Q: The target is TrbK, an entry exclusion lipoprotein from Gammaproteobacteria: MRLSLLALFSITLFACNEESKEMTVYDYLVNKPLLDSDMQNCISGKENNVHKCDIVKSAYNRYNFFEEGLYSEKDLKEFGKK

The starting binder is an antibody Fv: VH: QVQLVQSGAEVKKPGSSVKVSCKASGYTFSNSNIHWVRQAPGQGLEWMGIIFVQFDATYYNQRFKGRVTITADESTSTAYMELSSLRSEDTAVYYCARPGSYYYAIAYWGQGTLVTVSS VL: DIVMTQTPLSLSVTPGQPASISCRSSQSLVNVVGRIVLHWYLQKPGQSPQLLIYKASNRASGVPDRFSGSGSGTDFTLKISRVEAEDVGVYYCMQQYQAPRTFGQGTKLEIK

Predicted structure:
């Protein structure tokens, strides 16, 4: 009677990743390793999606202000809009 | 070796302005932010503002109500803080400072510049 | 503005004895990535401030291990396990959560 629900939950976790393919400026600001990696790909031309690289570059240019604590909670909510 | 060397002490009259310099060395000047912090005699530390040298962008503590202007000259690796409409309560030691490698915590400080405002 | 409140404002300690300084913020200093953005500084007599502790509990390079920091949210503590003469000065906490950056009033440490 014990169903392999754990295996199904693992599969559903992989499926959930497909719905969040477009990262926001906020998503990059809170994930510095990904921001740095995607910025490198945008600079080198390995990533060539113009819209994605505009978001990446926006987050990269804002990271210094973000780390200095200069963005309000309202600003951060705006950076999370798609 | 990171160094911030400030201009010398100044004596000013009320209503005048002062411009304090902060010469940076030991790093690429545009790679770091410069903060300004002051300390009245016998008092604590008060943050005045920041310049993002790379972007020539500033953010000021609103307590100074537009009396403070922070600038930078990349060709001389020098930041400046100008405080206008001086009052006697502006008598303080003025510090420039920059973040270190510790999550933007301020870590390198200039030696301070005493500005005395007396009538 | 975030208000930073230190206690005590003055502390007189016999050499070799422990010291403890409290810092309380008017709001949580845990930022959106879960980082505690509270730092401790020492200003020795006649000197510029120097960074002691960053992110509440991490010693800066060259800071002796008798200094330790703890806390999260709104309540933070700096401890000196055995005070030495060179520890004399004023201790400040400072928040990096939002502008303007704000400091506690300072705690003056003296030797008895």
């Amino acid at each position: 009677m014990r169903l392999s629900l754990l295996a199904l939950f693992s599969i559903t976790l992989f499926a959930c990743n497909e719905e969040s393919k477009e990262m926001t400026v906020y998503d990059y600001l809170v994930n510095k390793p990904l921001l740095d990696s995607d910025m490198q790909n945008c600079i080198s031309g390995k990533e060539n999606n113009v819209h994605k690289c505009d978001i990446v570059k926006s987050a990269y240019n804002r990271y210094n202000f973000f780390e200095e604590g200069l963005y309000s909670e309202k600003d951060l909510k705006e950076f999370g809009k798609k | 070796q990171v160094q911030l060397v400030q201009s010398g002490a100044e004596v000013k009259k009320p209503g005048s302005s002062v411009k304090v310099s902060c010469k940076a060395s030991g790093y690429t000047f545009s790679n770091s932010n410069i903060h300004w912090v002051r300390q009245a005699p016998g008092q604590g530390l008060e943050w005045m503002g920041i310049i993002f040298v790379q972007f020539d962008a500033t953010y000021y503590n609103q307590r100074f109500k537009g009396r403070v202007t922070i600038t930078a000259d990349e060709s001389t690796s020098t930041a400046y803080m100008e405080l206008s409409s001086l009052r006697s309560e502006d008598t303080a030691v003025y510090y420039c400072a920059r973040p270190g490698s510790y999550y933007y915590a301020i870590a390198y400080w200039g030696q301070g510049t005493l500005v005395t405002v007396s009538s | 503005d975030i208000v930073m409140t230190q206690t005590p404002l003055s502390l007189s300690v016999t050499p070799g004895q422990p010291a403890s300084i409290s810092c309380r913020s008017s709001q949580s200093l845990v930022n959106v990535v879960g980082r505690i953005v509270l730092h401790w500084y020492l200003q020795k007599p006649g000197q510029s401030p120097q960074l002691l502790i960053y992110k509440a509990s991490n010693r800066a390079s060259g800071v002796p291990d008798r200094f330790s920091g703890s806390g999260s949210g709104t309540d933070f503590t700096l401890k000196i396990s055995r005070v030495e003469a060179e520890d004399v000065g004023v201790y400040y906490c400072m928040q990096q959560y939002q502008a303007p950056r704000t400091f506690g009033q300072g705690t003056k440490l003296e030797i008895k």

Where do they meet?

A: On a helical patch of the target that includes Y26, V30 and Y63 through E68, plus the loop residues G69 and L70. Every structure and every change in binding here is a computed prediction, not a measurement. Binder residues carry HC or LC for heavy or light chain and are numbered sequentially along each; residues without a prefix are the target's.

E68 takes hydrogen bonds from HC N33 and HC H35 and a salt bridge from LC R101, while E67 pairs with LC R35. The heavy chain's CDR-H2 loop covers F65 and L70, and the light chain's CDR-L1 covers V30, F66 and L76.

Q: Do HC N33S, HC F52Y and LC Y97W make this binder stickier?

A: No, it is predicted to be less sticky. In the starting design, HC N33 hydrogen-bonds to N64 and E68, HC F52 nestles among N64, F65, E68 and L70, and LC Y97 only grazes G69. Serine may be too short to keep those bonds, but the mutant has no reliable bound structure, so the cause is uncertain.

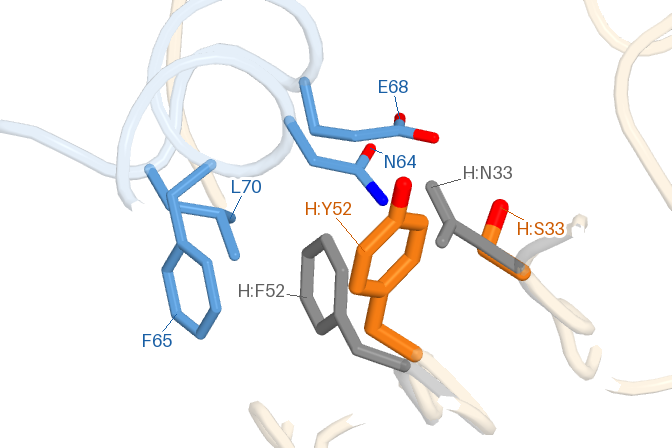
HC F52Y and HC N33S overlaid on the earlier pose, with old side chains gray, new ones orange, and target N64, F65, E68 and L70 blue. These views use one predicted model apiece and draw its polar contacts as dashes; the discussion ignores those that don't recur across predictions.

Q: How would you tag HC I50N with LC R101Y: better, worse or tie?

A: Worse, by prediction. HC I50 rests against E68, and LC R101 balances that residue's charge. Disturbing both may leave the glutamate poorly accommodated, though the new contacts cannot be placed with confidence.

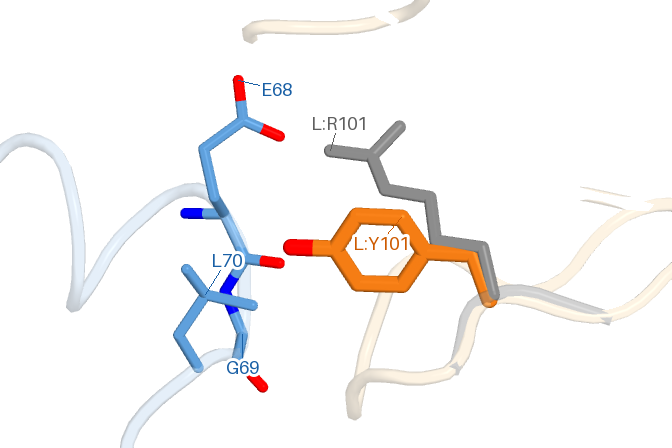
LC R101Y overlaid on the earlier pose, with target E68, G69 and L70.

Q: Do HC I50V and LC A99V make it a weaker binder?

A: Yes, it is expected to be weaker. The HC swap trims a side chain next to E68. LC A99 bonds backbone to backbone with G69, a close approach that a branched valine might hinder. Without a dependable pose, both explanations are conjecture.

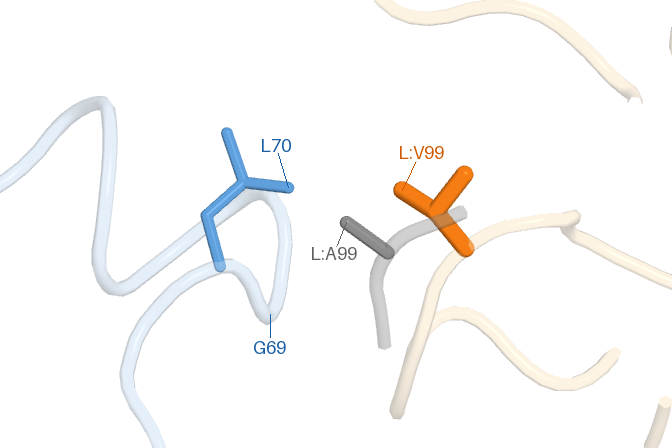
LC A99V beside target G69 and L70.

Q: Good or bad for binding: HC H35N with LC V33Y?

A: Bad, in the prediction, so the starting design remains the current lead. HC H35 hydrogen-bonds to E68, and LC V33 sits against V30 and F66. Asparagine could fall short of the glutamate, or tyrosine could crowd the hydrophobic patch, but how this mutant docks is unresolved.

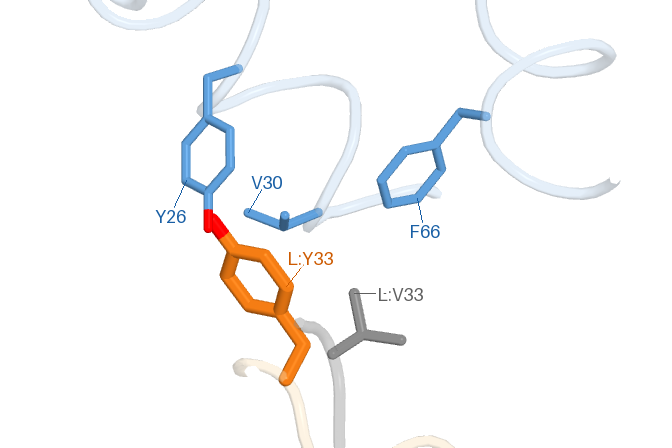
LC V33Y superimposed on the earlier pose, with target Y26, V30 and F66.

Q: Would HC F55Y, LC V37K and LC Q96H bind better or worse than the current lead?

A: Far better, as modelled, and all three swaps carry forward. HC F55 only brushes N61 and N64, whereas the tyrosine settles against F65. LC V37 has no lasting contact, but the lysine reaches E67 with a salt bridge and a hydrogen bond to its backbone. LC H96 keeps the glutamine's bond to the E67 backbone, while LC V33 loses F66. The lysine looks like the obvious cause, but this mutant cannot apportion credit.

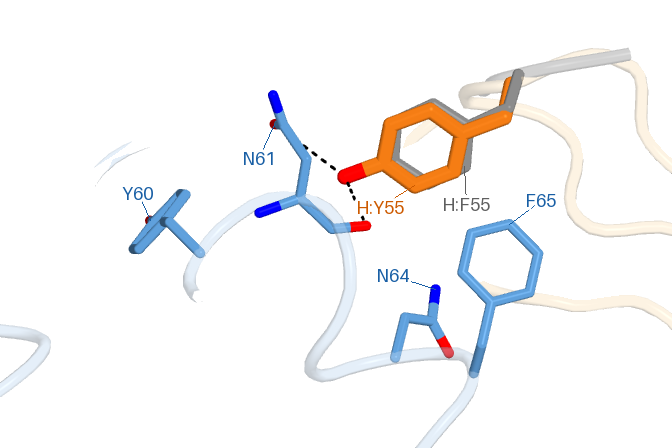
HC F55Y with target Y60, N61, N64 and F65.

Q: Does LC R35N with LC K37R raise, lower or preserve binding?

A: It preserves predicted binding, and neither swap is kept. LC N35 gives up the salt bridge to E67, while LC R37 reproduces the lysine's interactions there. E67 apparently does not need positive partners at both positions.

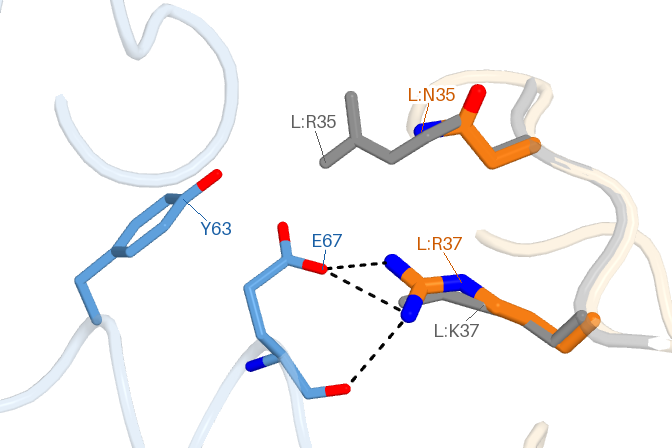
LC K37R and LC R35N near target Y63 and E67.

Q: Do HC Y55F and LC K37M make the binder stickier?

A: No, it is computed to be about equally sticky, so the current lead stays. HC F55 now lies against F65 just as the tyrosine does, and LC M37 loses the bonds to E67. Neither the hydroxyl nor the lysine's charge seems essential. That points toward LC Q96H as a contributor to the earlier gain, without isolating it.

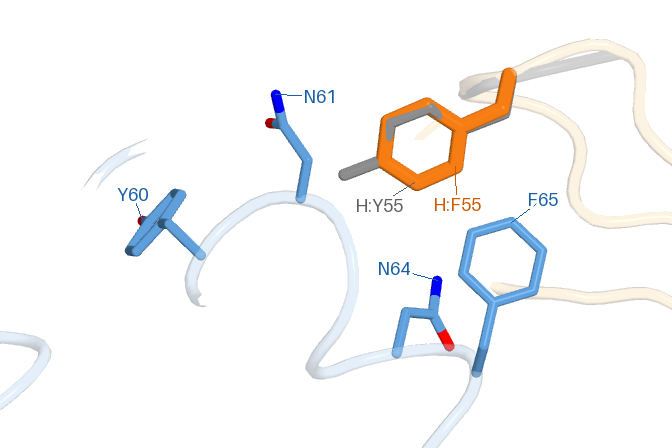
HC Y55F with target Y60, N61, N64 and F65.

Q: Better, worse or tie for HC F52L with LC R101L?

A: Better, by prediction, and this becomes the current lead. HC L52 holds on to N64, F65 and L70 but leaves E68. LC L101 gives up the arginine's salt bridge and only skims E68. Around them, LC H96 gains a hydrogen bond to E68, HC N33 closes against it, and HC I50 reaches L70. Burying charges costs them their water, so a salt bridge need not beat neutral hydrogen bonds. That may apply here, although either swap could drive the gain.

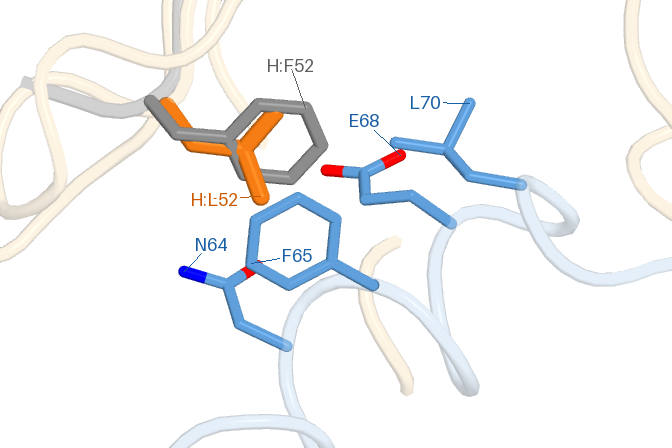
HC F52L among target N64, F65, E68 and L70.

Q: Do HC Y59V and HC Y104D weaken the binder?

A: Yes, predicted binding is weaker. HC V59 still meets L70. HC Y104 lies across N64, E67 and E68, whereas the aspartate hardly reaches E67. HC Y103 and LC R35 pick up contacts, but others are lost, including a bond from HC Y55 to the N61 backbone. A negative charge beside the target's glutamates is a plausible culprit.

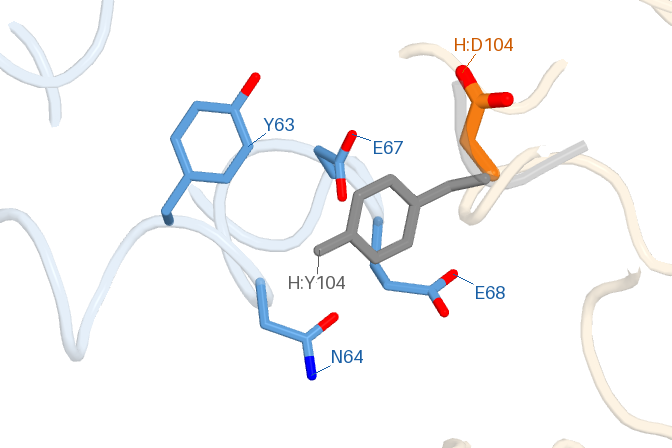
HC Y104D with target Y63, N64, E67 and E68.

Q: Is HC Y59W with HC Y104T good or bad for binding?

A: Neither, as modelled, and the current lead stands. HC W59 keeps the L70 contact, and HC T104 retains only E67. A small neutral residue is tolerated at HC 104 in this pairing, which fits the charge explanation for aspartate, though the larger ring at HC 59 could be compensating.

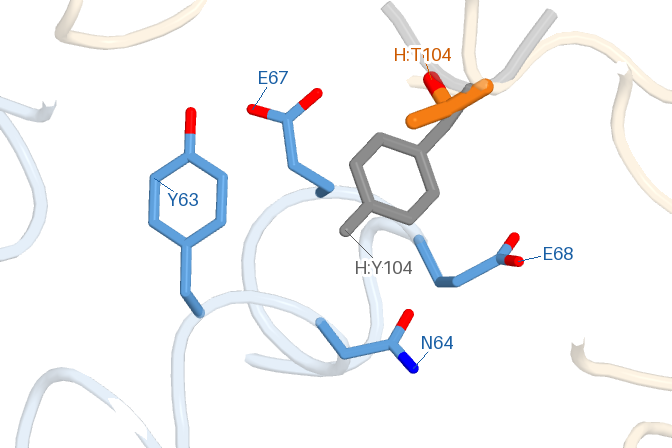
HC Y104T with target Y63, N64, E67 and E68.

Q: Would LC N31P with LC Y97V bind better or worse than the current lead?

A: Neither; it is expected to bind about the same and is set aside. LC P31 loses a faint touch on F66, and LC V97 still grazes G69 but no longer E73. Nearby, LC V32 slips off F66 and L76 as LC R35 gains V30. Both swapped positions appear peripheral.

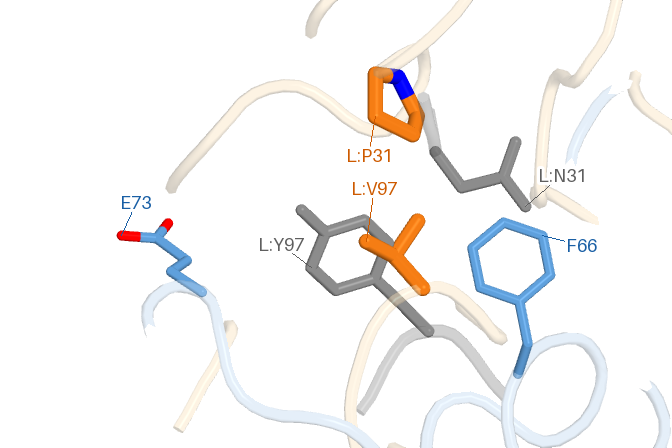
LC Y97V and LC N31P with target F66 and E73.

Q: Do HC Y103H and HC Y104F raise, lower or preserve binding?

A: They preserve it in the prediction and are not carried forward. HC H103 loses only a glancing contact with E67. HC F104 covers N64, E67 and E68 as the tyrosine does, suggesting that the hydroxyl adds little.

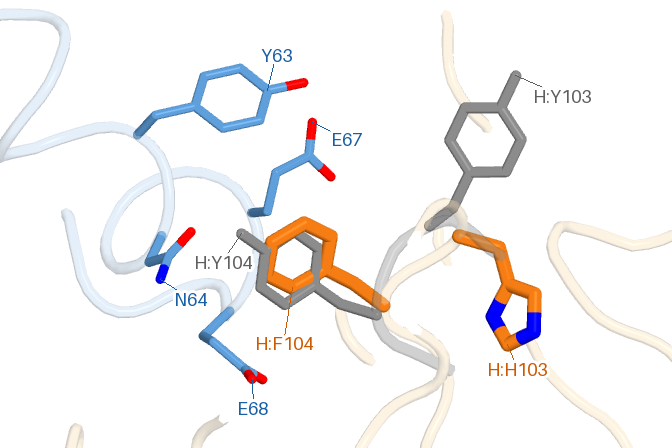
HC Y104F and HC Y103H beside target Y63, N64, E67 and E68.

Q: Is the binder stickier with HC N33R, HC L52M and LC H96Y?

A: No, it is predicted to be far less sticky. In the current lead, HC N33 and LC H96 both hydrogen-bond to E68, and HC L52 fits against N64, F65 and L70. Arginine and tyrosine may be too bulky for the space around E68, but there is no trustworthy pose to confirm that.

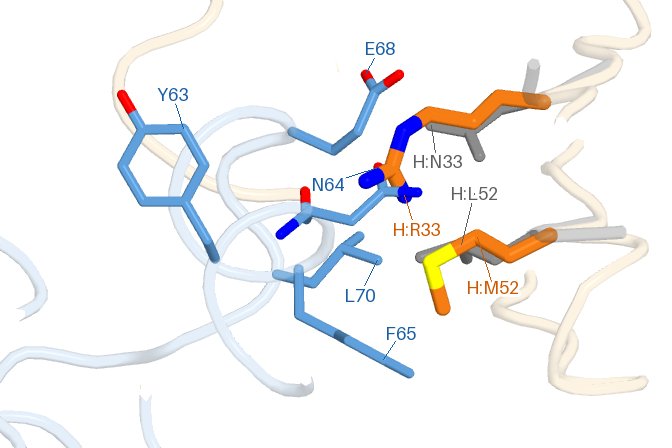
HC N33R and HC L52M overlaid on the earlier pose, with target Y63, N64, F65, E68 and L70.

Q: Which tag fits HC A57D with LC V32L: better, worse or tie?

A: Worse, by a large predicted margin. HC D57 still meets F65, but puts a carboxylate against a nonpolar ring where alanine offers a methyl. LC V32 spans Y26, F66 and L76, while the longer leucine contacts V30 instead. Either the misplaced charge or the lost fit could be responsible.

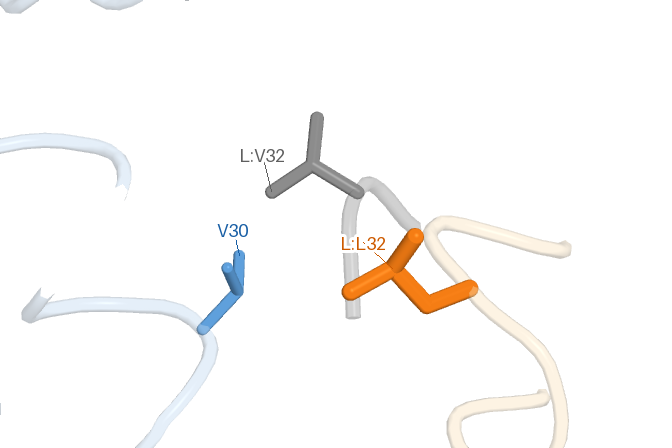
LC V32L near target V30, with the old binder overlaid on the new pose.

Q: Do HC V53I and LC V33A make it a weaker binder?

A: No, a stronger one by prediction, and it becomes the current lead. LC A33 touches both V30 and F66, where the valine reaches only V30. LC V32 also gains V30, LC R35 bonds to Y63, and HC Y55 meets N64, though HC N33 sits less snugly on E68. The smaller side chain may let CDR-L1 settle closer. HC 53 has no steady target contact either way, but an indirect effect is possible.

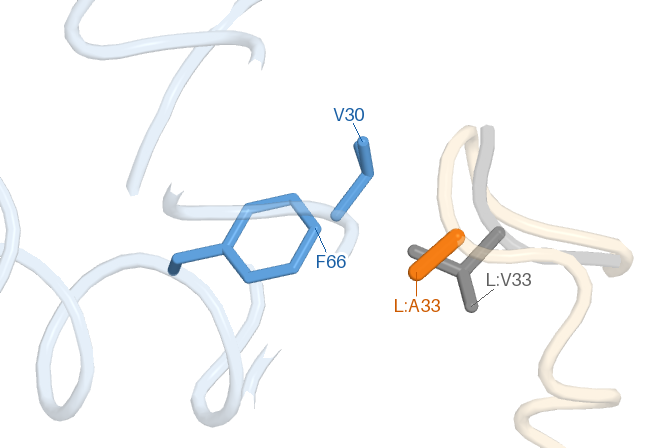
LC V33A with target V30 and F66.

Q: Good or bad for binding: LC A33F, LC H96Q and LC L101R?

A: Very bad, as computed. LC F33 contacts Y26 and V30 and leaves F66, while its neighbour LC V32 loses V30, F66 and L76, as though the ring props the loop away. LC Q96 bonds to the E67 backbone instead of E68. LC R101 restores the salt bridge to E68, which does not rescue the combination.

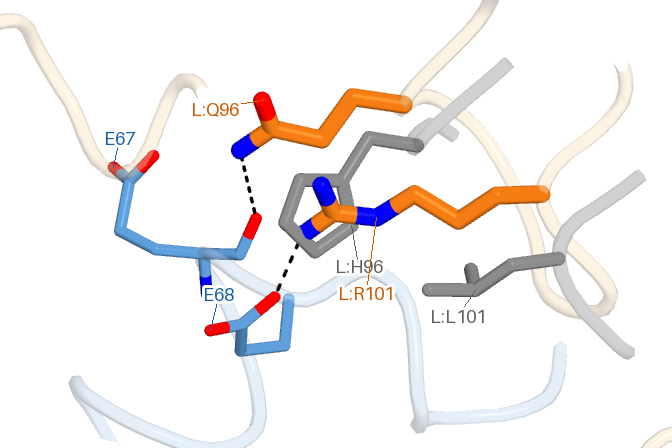
LC H96Q and LC L101R with target E67 and E68.

Q: Would HC I50P with LC Y97R bind better or worse than the current lead?

A: Worse, according to the prediction. HC P50 keeps L70 but loses E68, and LC R97 merely brushes G69. Despite some new contacts elsewhere, HC N33 loses its bond to N64, and HC L52 comes away from N64 and L70. Proline may distort the strand leading into CDR-H2.

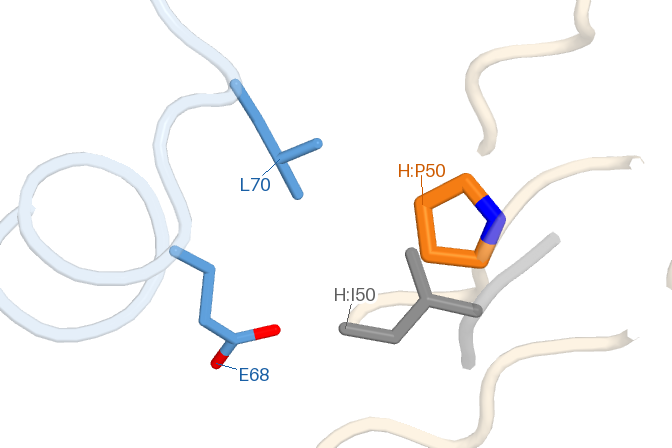
HC I50P with target E68 and L70.

Q: Which design comes out best overall?

A: The one carrying HC F52L, HC V53I, HC F55Y, LC V33A, LC V37K, LC Q96H and LC R101L. It is predicted to bind far better than the start, with a confidently modelled interface: VH: QVQLVQSGAEVKKPGSSVKVSCKASGYTFSNSNIHWVRQAPGQGLEWMGIILIQYDATYYNQRFKGRVTITADESTSTAYMELSSLRSEDTAVYYCARPGSYYYAIAYWGQGTLVTVSS VL: DIVMTQTPLSLSVTPGQPASISCRSSQSLVNVAGRIKLHWYLQKPGQSPQLLIYKASNRASGVPDRFSGSGSGTDFTLKISRVEAEDVGVYYCMQHYQAPLTFGQGTKLEIK

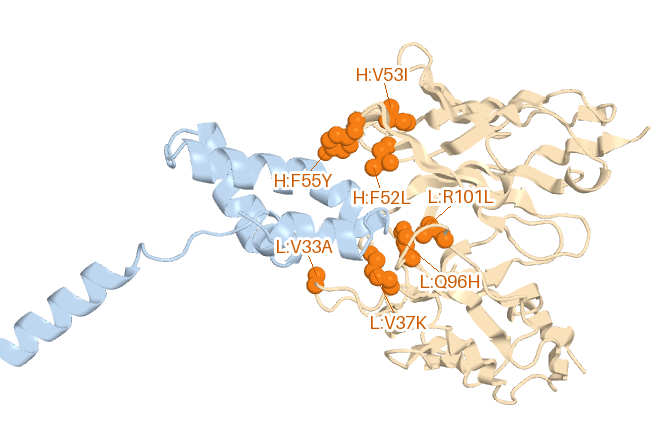
The final complex, with the target pale blue, the binder pale orange and side chains that differ from the start as orange spheres.

Q: What does this target want from a binder?

A: The predictions favor compact hydrogen-bond donors around E68, at HC N33, HC H35 and LC H96, with no need for a salt bridge from LC 101. E67 pairs with LC R35 and LC K37, though either charge seems dispensable while the other remains. LC A99 holds G69 through its backbone.

For F65 and L70, they favor nonpolar or aromatic side chains: HC I50, HC L52, HC A57 and rings at HC 55 and HC 59. The patch around V30 and F66 suits small hydrophobic residues, LC V32 and LC A33, and HC 104 does best uncharged.

Because the swaps come in groups, the warnings are inferences: avoid acidic residues facing F65 or the glutamates, extra bulk at LC 32 and LC 33, oversized replacements for the donors around E68, and shorter side chains or proline at HC 50.